Side-chain changes in a minibinder against a PD(D/E)XK endonuclease domain protein

The target is a PD(D/E)XK endonuclease domain-containing protein from Persicobacter diffluens, possibly just one domain of it. The site consists mostly of loops, with a few strand residues, and mixes aromatic, aliphatic and charged side chains with exposed backbone.

Target sequence: MLFTQCINHKGLVGLAASWLKRRKPSNQISCTEVFTELVTINNTGEIPDVIGFNYWTSVVVEVKTSRADFLRDRKKPFRQEPIKGMGEFRYYCVPKGLVKKDELPNSWGLLEYDSGKLVCSLLPERMKSNAVEERIFLLSALRRLKK

Starting binder: GIERQIRIAAAQMAYIFEPFQAFAKKHAPGIPFDAPAIPPEEITEESARRQLAAMKEFAARVKDRELKRAFNMMLSNFEGQLRTFEELLRERRQ

Co-folded model of the target and the binder:
């Protein structure tokens, strides 16, 4: 047990946002616009920890630092009906060892934190996203930037 | 498994290539881009490397700054996915 591998939720959210903006060889998907923990008006109750957009797709990263929170997230309505959720590509982002690959919902990828960096240990498959909710999210984000 | 992850990596390369090809045809038709789309199940390291080389050559010729940024982002994501694909293939061989 190494204290250097303990990271809190906010720290991991920041790493995930940076990961989405990177153009490094290990980054399978990068985004031009990335938002963290932005609370918006929406119809589903989804507040993504990290959401990114680029010219052709959208990406959601859900950060969990405890198994209880991971299991609770799995039960949310927009996880149970994936078409209600945002993001064409979706990852759970966790400290290494917190969850196993076979515990993830279908088509979700896995980002694991170890020793200061994130590694994609399971690639996500493309999912049909709730484009209406993504539009609402982007409108809210745009209005905030104009203030 | 690893076989599914290899198929996913190939599918993502194809998914990135599709908008690149469409944008090239629509927004920069004066610059030739004749690398073909390849079905995910037919993608190889060699064919993907040829696609990447063609994407880089095309993007270098684009003069409009916003278009060039979009093309460079697509090719960068394709390159990252290609490296993942190559790594998975090496892992399978072990």
């Amino acid at each position: 047990m190494l204290f250097t591998q303990c990271i809190n939720h906010k720290g991991l959210v920041g790493l995930a946002a940076s990961w989405l903006k990177r153009r490094k060889p290990s980054n399978q998907i990068s985004c031009t616009e990335v938002f963290t923990e932005l609370v918006t008006i929406n119809n589903t109750g989804e507040i993504p920890d990290v959401i990114g957009f680029n010219y052709w797709t959208s990406v959601v990263v859900e950060v969990k630092t405890s198994r209880a929170d991971f299991l609770r997230d799995r039960k949310k309505p927009f996880r149970q009906e994936p078409i209600k959720g945002m993001g064409e590509f979706r990852y759970y982002c966790v400290p290494k060892g917190l969850v196993k690959k076979d515990e993830l919902p279908n088509s979700w990828g896995l980002l694991e934190y170890d020793s200061g960096k994130l590694v994609c240990s399971l690639l996500p498959e493309r999912m049909k996203s709730n484009a209406v909710e993504e539009r609402i999210f982007l409108l809210s984000a745009l209005r905030r930037l104009k203030k | 498994g690893i076989e599914r992850q290899i198929r996913i990596a190939a599918a993502q390369m194809a998914y990135i290539f599709e908008p690149f090809q469409a944008f090239a045809k629509k927004h920069a038709p004066g610059i030739p881009f004749d690398a073909p789309a390849i079905p995910p199940e037919e993608i190889t390291e060699e064919s993907a490397r040829r696609q990447l080389a063609a994407m880089k050559e095309f993007a270098a010729r684009v003069k409009d700054r916003e278009l060039k940024r979009a093309f460079n982002m697509m090719l960068s994501n394709f390159e990252g996915q290609l490296r993942t694909f190559e790594e998975l293939l090496r892992e399978r061989r072990q």

The binder has 94 residues and meets the target through helices 1 and 3. All structures and outcomes here are computed by a model that rates predicted interfaces, and none is measured. Each candidate is made from the parent, meaning the best design so far.

1. Y15W replaces a helix 1 tyrosine that lies against target Trp56, Phe89 and Arg126 and hydrogen-bonds to Glu88, Arg126 and the Trp56 backbone. The change is predicted to diminish binding sharply. No reliable complex emerges; the larger ring, lacking a hydroxyl, probably cannot reproduce tyrosine's fit.

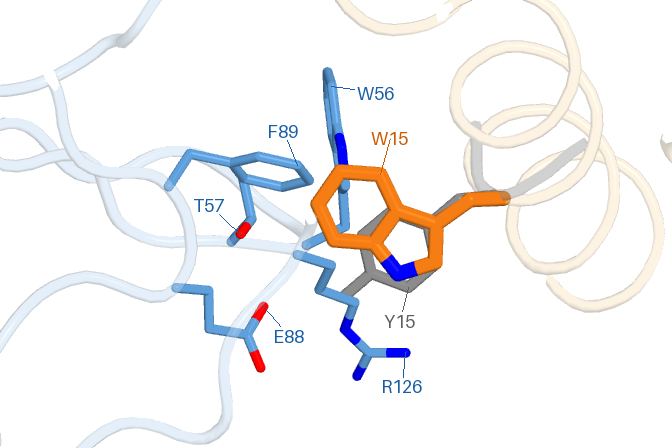
Y15W, with the old side chain gray, the new one orange, and target residues including Trp56, Glu88, Phe89 and Arg126 blue. Dashes in these pictures mark polar contacts in a single prediction; a bond that most other predictions lack is treated as absent in the text.

2. M73Q alters a helix 3 methionine nestled among target Ser30, Cys31, Thr32, Asn54, Tyr55 and Trp56. This candidate comes out far behind in the prediction. Its placement is uncertain, but a flexible amide may pay to shed water here without finding suitable partners.

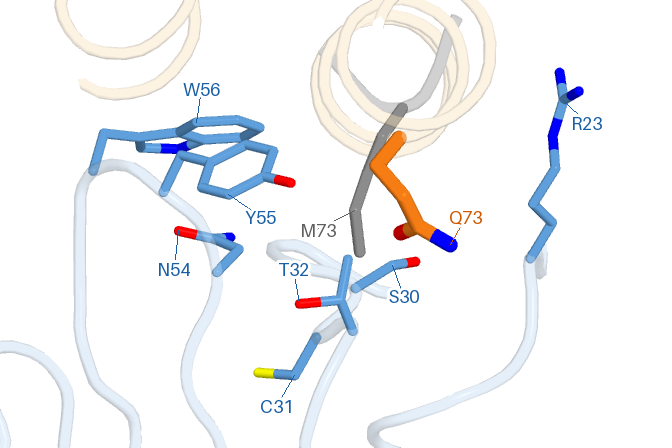
M73Q beside target Ser30, Thr32, Asn54, Tyr55 and Trp56.

3. I8L swaps the helix 1 isoleucine touching target Leu123 and Glu125 for its isomer. It is far inferior by the score, and the model cannot settle on a binding mode. Since size and hydrophobicity hardly differ, the branching of the side chain may matter.

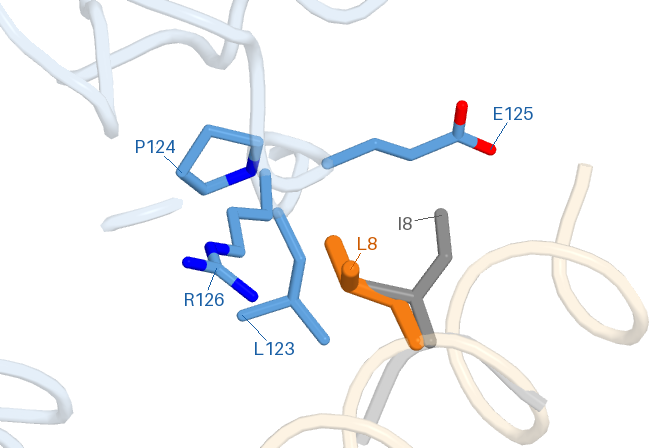
I8L near target Leu123, Pro124, Glu125 and Arg126.

4. I8W, Q12I and P19F come together on helix 1. Ile8 touches target Leu123 and Glu125, Gln12 meets Ile29 and Phe89 and hydrogen-bonds to the Gln28 backbone, and Pro19 rests on Trp56. The set is expected to hurt badly. Crowding by the new rings is plausible, but there is no dependable structure, and no single change can be blamed.

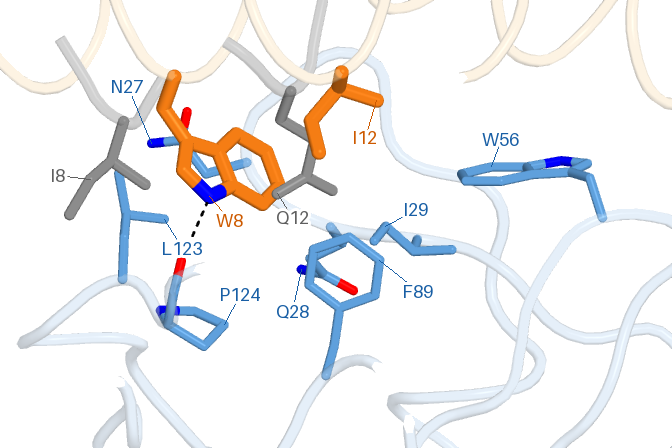
I8W and Q12I with target Gln28, Ile29, Phe89 and Leu123.

5. N77Y replaces a helix 3 asparagine that touches target Ser30 and Trp56 and hydrogen-bonds to both the side chain and backbone of Ser30. The prediction puts it far behind. The binder has no convincing placement, perhaps because tyrosine is too large for this polar niche.

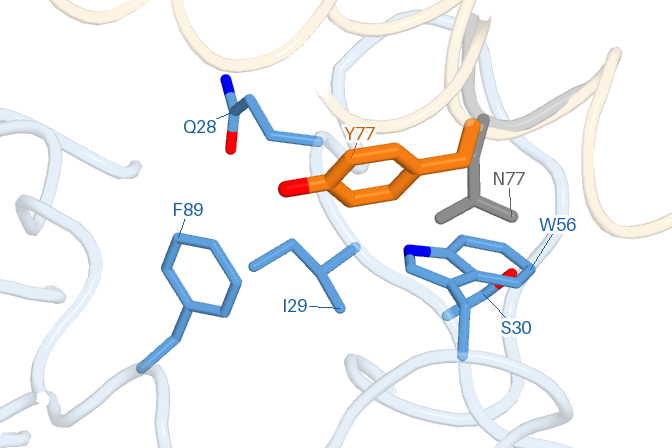
N77Y among target Gln28, Ile29, Ser30 and Trp56.

6. N77Q lengthens that same Ser30-bonded asparagine by one carbon. It is inferior by the score. Gln77 keeps the bond to the target's Ser30 backbone and reaches Gln28 and Ile29, but misses the serine hydroxyl. Binder Glu66 also loses its bond to Tyr55, and Met73 its contact with Trp56, suggesting that the extra length disturbs the seating of helix 3.

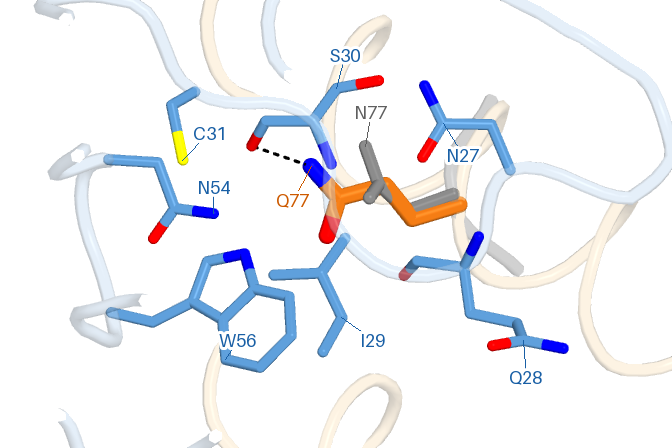
N77Q alongside target Gln28, Ile29, Ser30 and Trp56.

7. E66Y, M74Y and L88F put aromatic rings along helix 3. In the parent, Glu66 hydrogen-bonds to target Tyr55, Met74 lies against Tyr55 and Trp56, and Leu88 only grazes Leu123. Together they are predicted to diminish binding greatly. Added bulk may be responsible, though without a trustworthy complex the individual effects stay unknown.

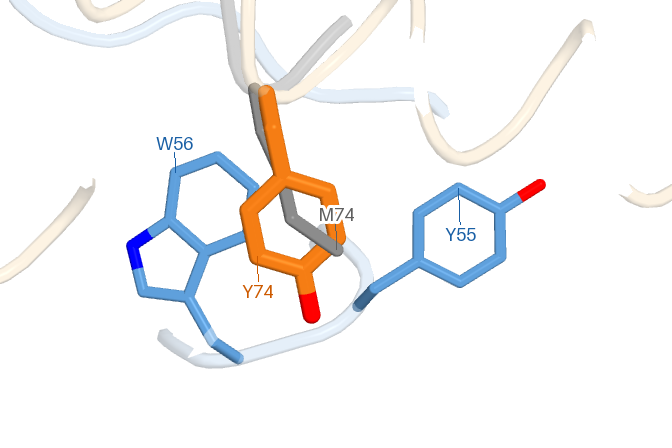
M74Y next to target Tyr55 and Trp56.

8. Q81M changes a helix 3 glutamine resting on target Gln28. This is predicted to boost binding, and the candidate becomes the parent. Met81 reaches target Leu123, whose hydrocarbon side chain probably suits a flexible nonpolar neighbor better than an amide.

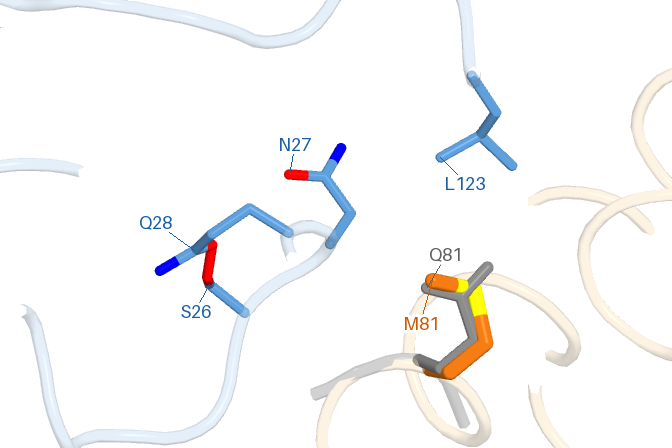
Q81M with target Ser26, Asn27, Gln28 and Leu123.

9. S76G removes the side chain of a helix 3 serine that hydrogen-bonds to the backbone of target Arg23. It comes out ahead in the prediction and is carried forward with Q81M. Gly76 merely brushes target Ser26 and Asn27, but binder Asn77 gains a hydrogen bond to Ser26 and Arg83 gains one to its backbone, while Gln12 loses one to the Pro124 backbone. Glycine usually costs helix stability, yet here the space may let the target loop settle closer.

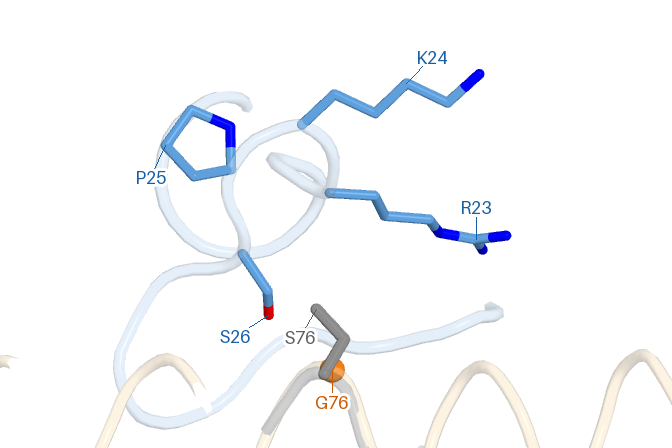
S76G facing target Arg23, Lys24, Pro25 and Ser26.

10. N77D puts a charge where binder Asn77 now touches target Ile29, Ser30 and Trp56 and bonds to Ser26 and the Ser30 backbone. The change is expected to hurt. Asp77 hydrogen-bonds to Ser30, but its Trp56 contact goes, as do the binder's bonds to Ser26. A partly buried carboxylate without a positive partner is a likely cost.

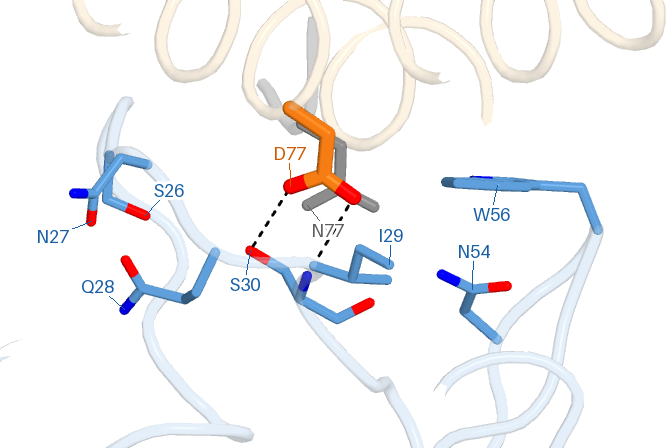
N77D amid target Ser26, Ile29, Ser30 and Trp56.

11. Q12N shortens a helix 1 glutamine that, in this parent, leans on target Phe89. The prediction is about level, so the parent stays. Asn12 bonds to the target's Pro124 backbone and Met81 picks up Ile29, while binder Tyr15 loses its bond to the Trp56 backbone and Asn77 its Ser26 bond and Ser30 packing. Gains and losses seem to cancel.

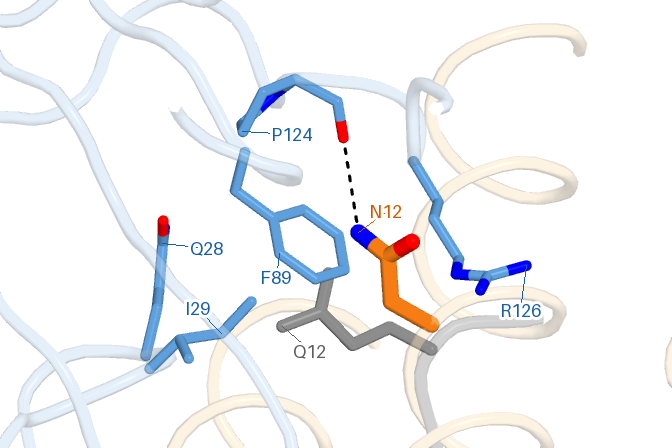
Q12N near target Ile29, Phe89 and Pro124.

12. Y15E puts an acid in place of the binder tyrosine that engages target Trp56, Glu88, Phe89 and Arg126. The candidate comes out behind in the prediction. Glu15 touches only Arg126, without a salt bridge, and binder Met74 and Asn77 also lose contacts. A complementary charge apparently cannot replace the ring.

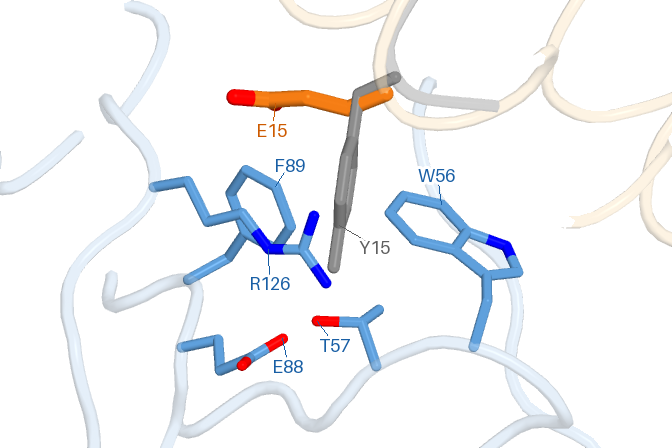
Y15E beside target Trp56, Glu88, Phe89 and Arg126.

13. M73I, M81H and R83A all fall on helix 3. Met73 touches target Arg23, Ser30, Thr32, Tyr55 and Trp56, Met81 spans Gln28 and Leu123, and Arg83 meets Pro25 and bonds to the Ser26 backbone. By the score, the trio is greatly inferior. No credible complex is available to explain the result or separate the changes.

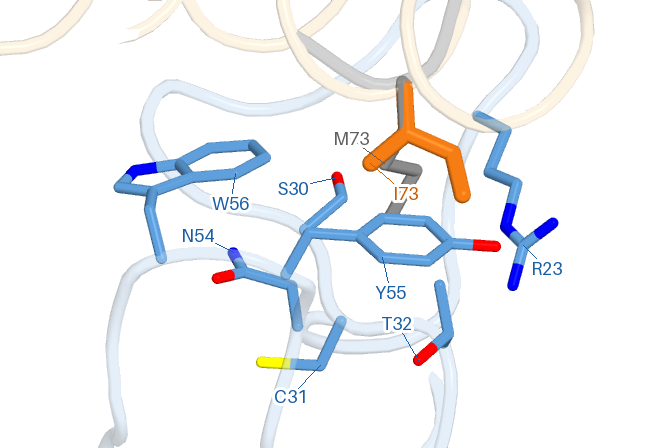
M73I among target Arg23, Ser30, Thr32, Tyr55 and Trp56.

14. Y15R, E18R and A70N span both contacting helices. Tyr15 engages target Trp56, Glu88, Phe89 and Arg126, Glu18 has no lasting target contact, and Ala70 touches Tyr55. The combination is expected to hurt severely. Arg15 lies close to target Arg126, while Arg18 finds no steady partner and Asn70 still meets Tyr55. Charge repulsion and the missing ring are plausible causes, though Y15R is not tested alone.

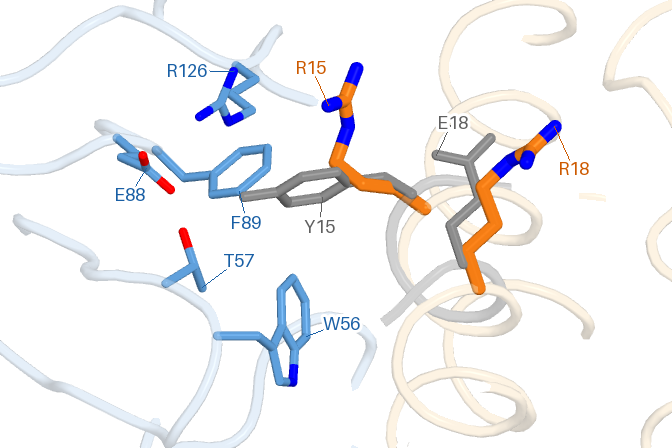
Y15R and E18R with target Trp56, Glu88, Phe89 and Arg126.

15. Q12N, M73H and N77D are combined. Gln12 touches target Phe89, Met73 sits among Arg23, Ser30, Thr32, Tyr55 and Trp56, and Asn77 bonds to Ser26 and the Ser30 backbone. The candidate is superior by the score, and all three changes enter the parent. Asp77 forms a salt bridge with target Arg23 and hydrogen-bonds to Asn54, Trp56 and the Ser30 backbone. His73 also bonds to the Ser30 backbone, and through its own backbone to Arg23, while Asn12 bonds to the Pro124 backbone. Binder Tyr15 and Arg83 give up some hydrogen bonds. Since N77D alone falls behind and Q12N alone is level, His73 may help organize a polar network that satisfies the acid, but its own contribution is not isolated.

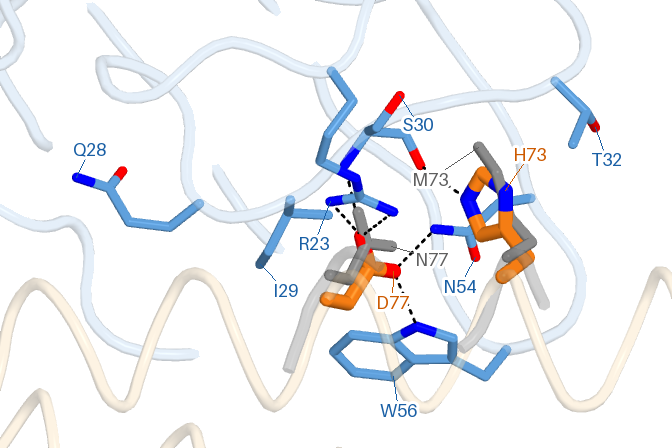
N77D and M73H amid target Arg23, Ser30, Asn54 and Trp56.

16. D77Q replaces the binder aspartate paired with target Arg23 and bonded to Ser30, Asn54 and Trp56. It is predicted to diminish binding. Gln77 still bonds to Ser30, but the salt bridge disappears, along with the bonds from binder His73 to Arg23 and Ser30. This supports the idea that positions 73 and 77 work together.

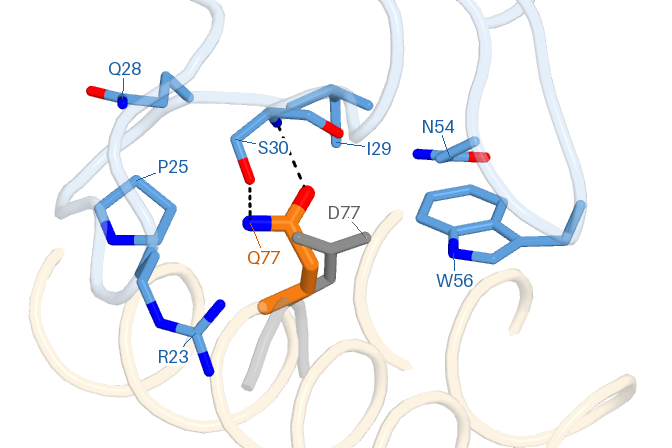
D77Q alongside target Arg23, Ser30, Asn54 and Trp56.

17. A70E adds an acid on helix 3, where alanine touches target Tyr55. In the prediction it comes out behind. Glu70 keeps that contact, and a few others appear, but binder His73 and Asp77 lose their links to target Arg23, and His73 leaves Tyr55. The extra charge may unsettle the neighboring network.

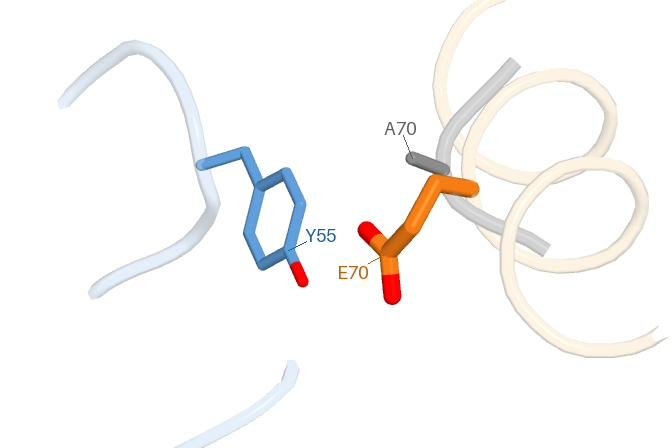
A70E next to target Tyr55.

18. A70Y puts a ring at the same alanine beside target Tyr55. Predicted binding is essentially unchanged, and the parent stays. Tyr70 touches Tyr55, binder His73 gains a bond to Asn54, and Pro19 loses contact with Trp56. The position seems to have room for bulk without rewarding it.

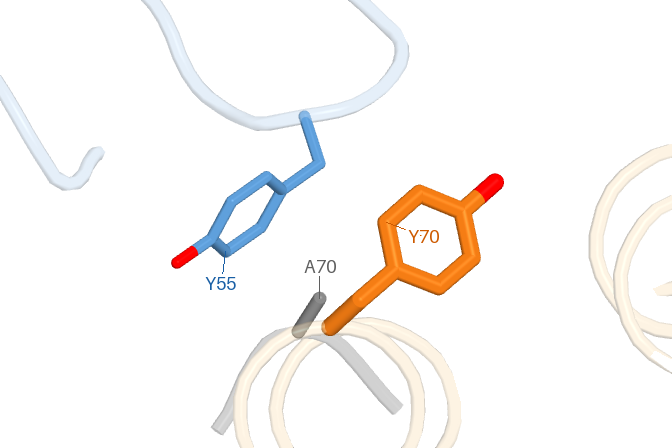
A70Y beside target Tyr55.

The best design is candidate 15, which carries Q12N, M73H, S76G, N77D and Q81M. It comes out far ahead of the start in the prediction, with a confidently modelled interface.

Final sequence: GIERQIRIAAANMAYIFEPFQAFAKKHAPGIPFDAPAIPPEEITEESARRQLAAMKEFAARVKDRELKRAFNHMLGDFEGMLRTFEELLRERRQ

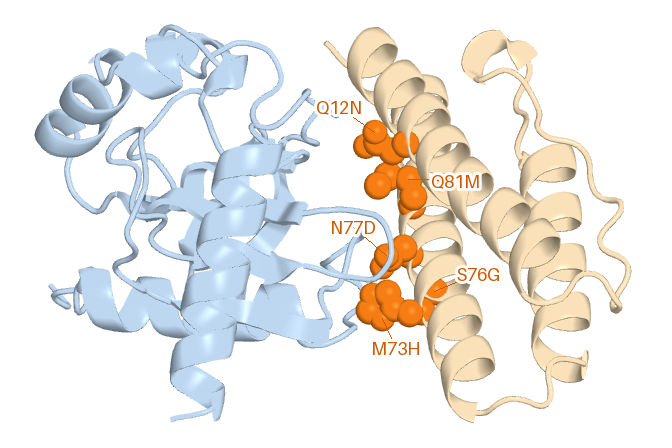
The whole final complex, with the target pale blue, the binder pale orange, and side chains that differ from the start as orange spheres.

On helix 1, the predictions favor keeping Ile8 against target Leu123 and Glu125, and Tyr15 against Arg126; even close substitutes fare poorly. Position 12 accepts either amide. Binder Arg4 pairs with target Glu125, Gln5 bonds to the Leu123 backbone, and Ile16 and Pro19 cover Trp56 along with Met74 from helix 3, though none of these is tested alone.

On helix 3, they favor His73 with Asp77, a compact polar pair addressing target Arg23, Ser30, Asn54 and Trp56. They also favor glycine at 76, beside the target's Ser26 loop, and a flexible nonpolar side chain at 81, reaching Leu123. Position 70 takes alanine or tyrosine against target Tyr55. The predictions argue against glutamine at 73, glutamate at 70, longer side chains at 77, and an acid at 77 that has no positive partner.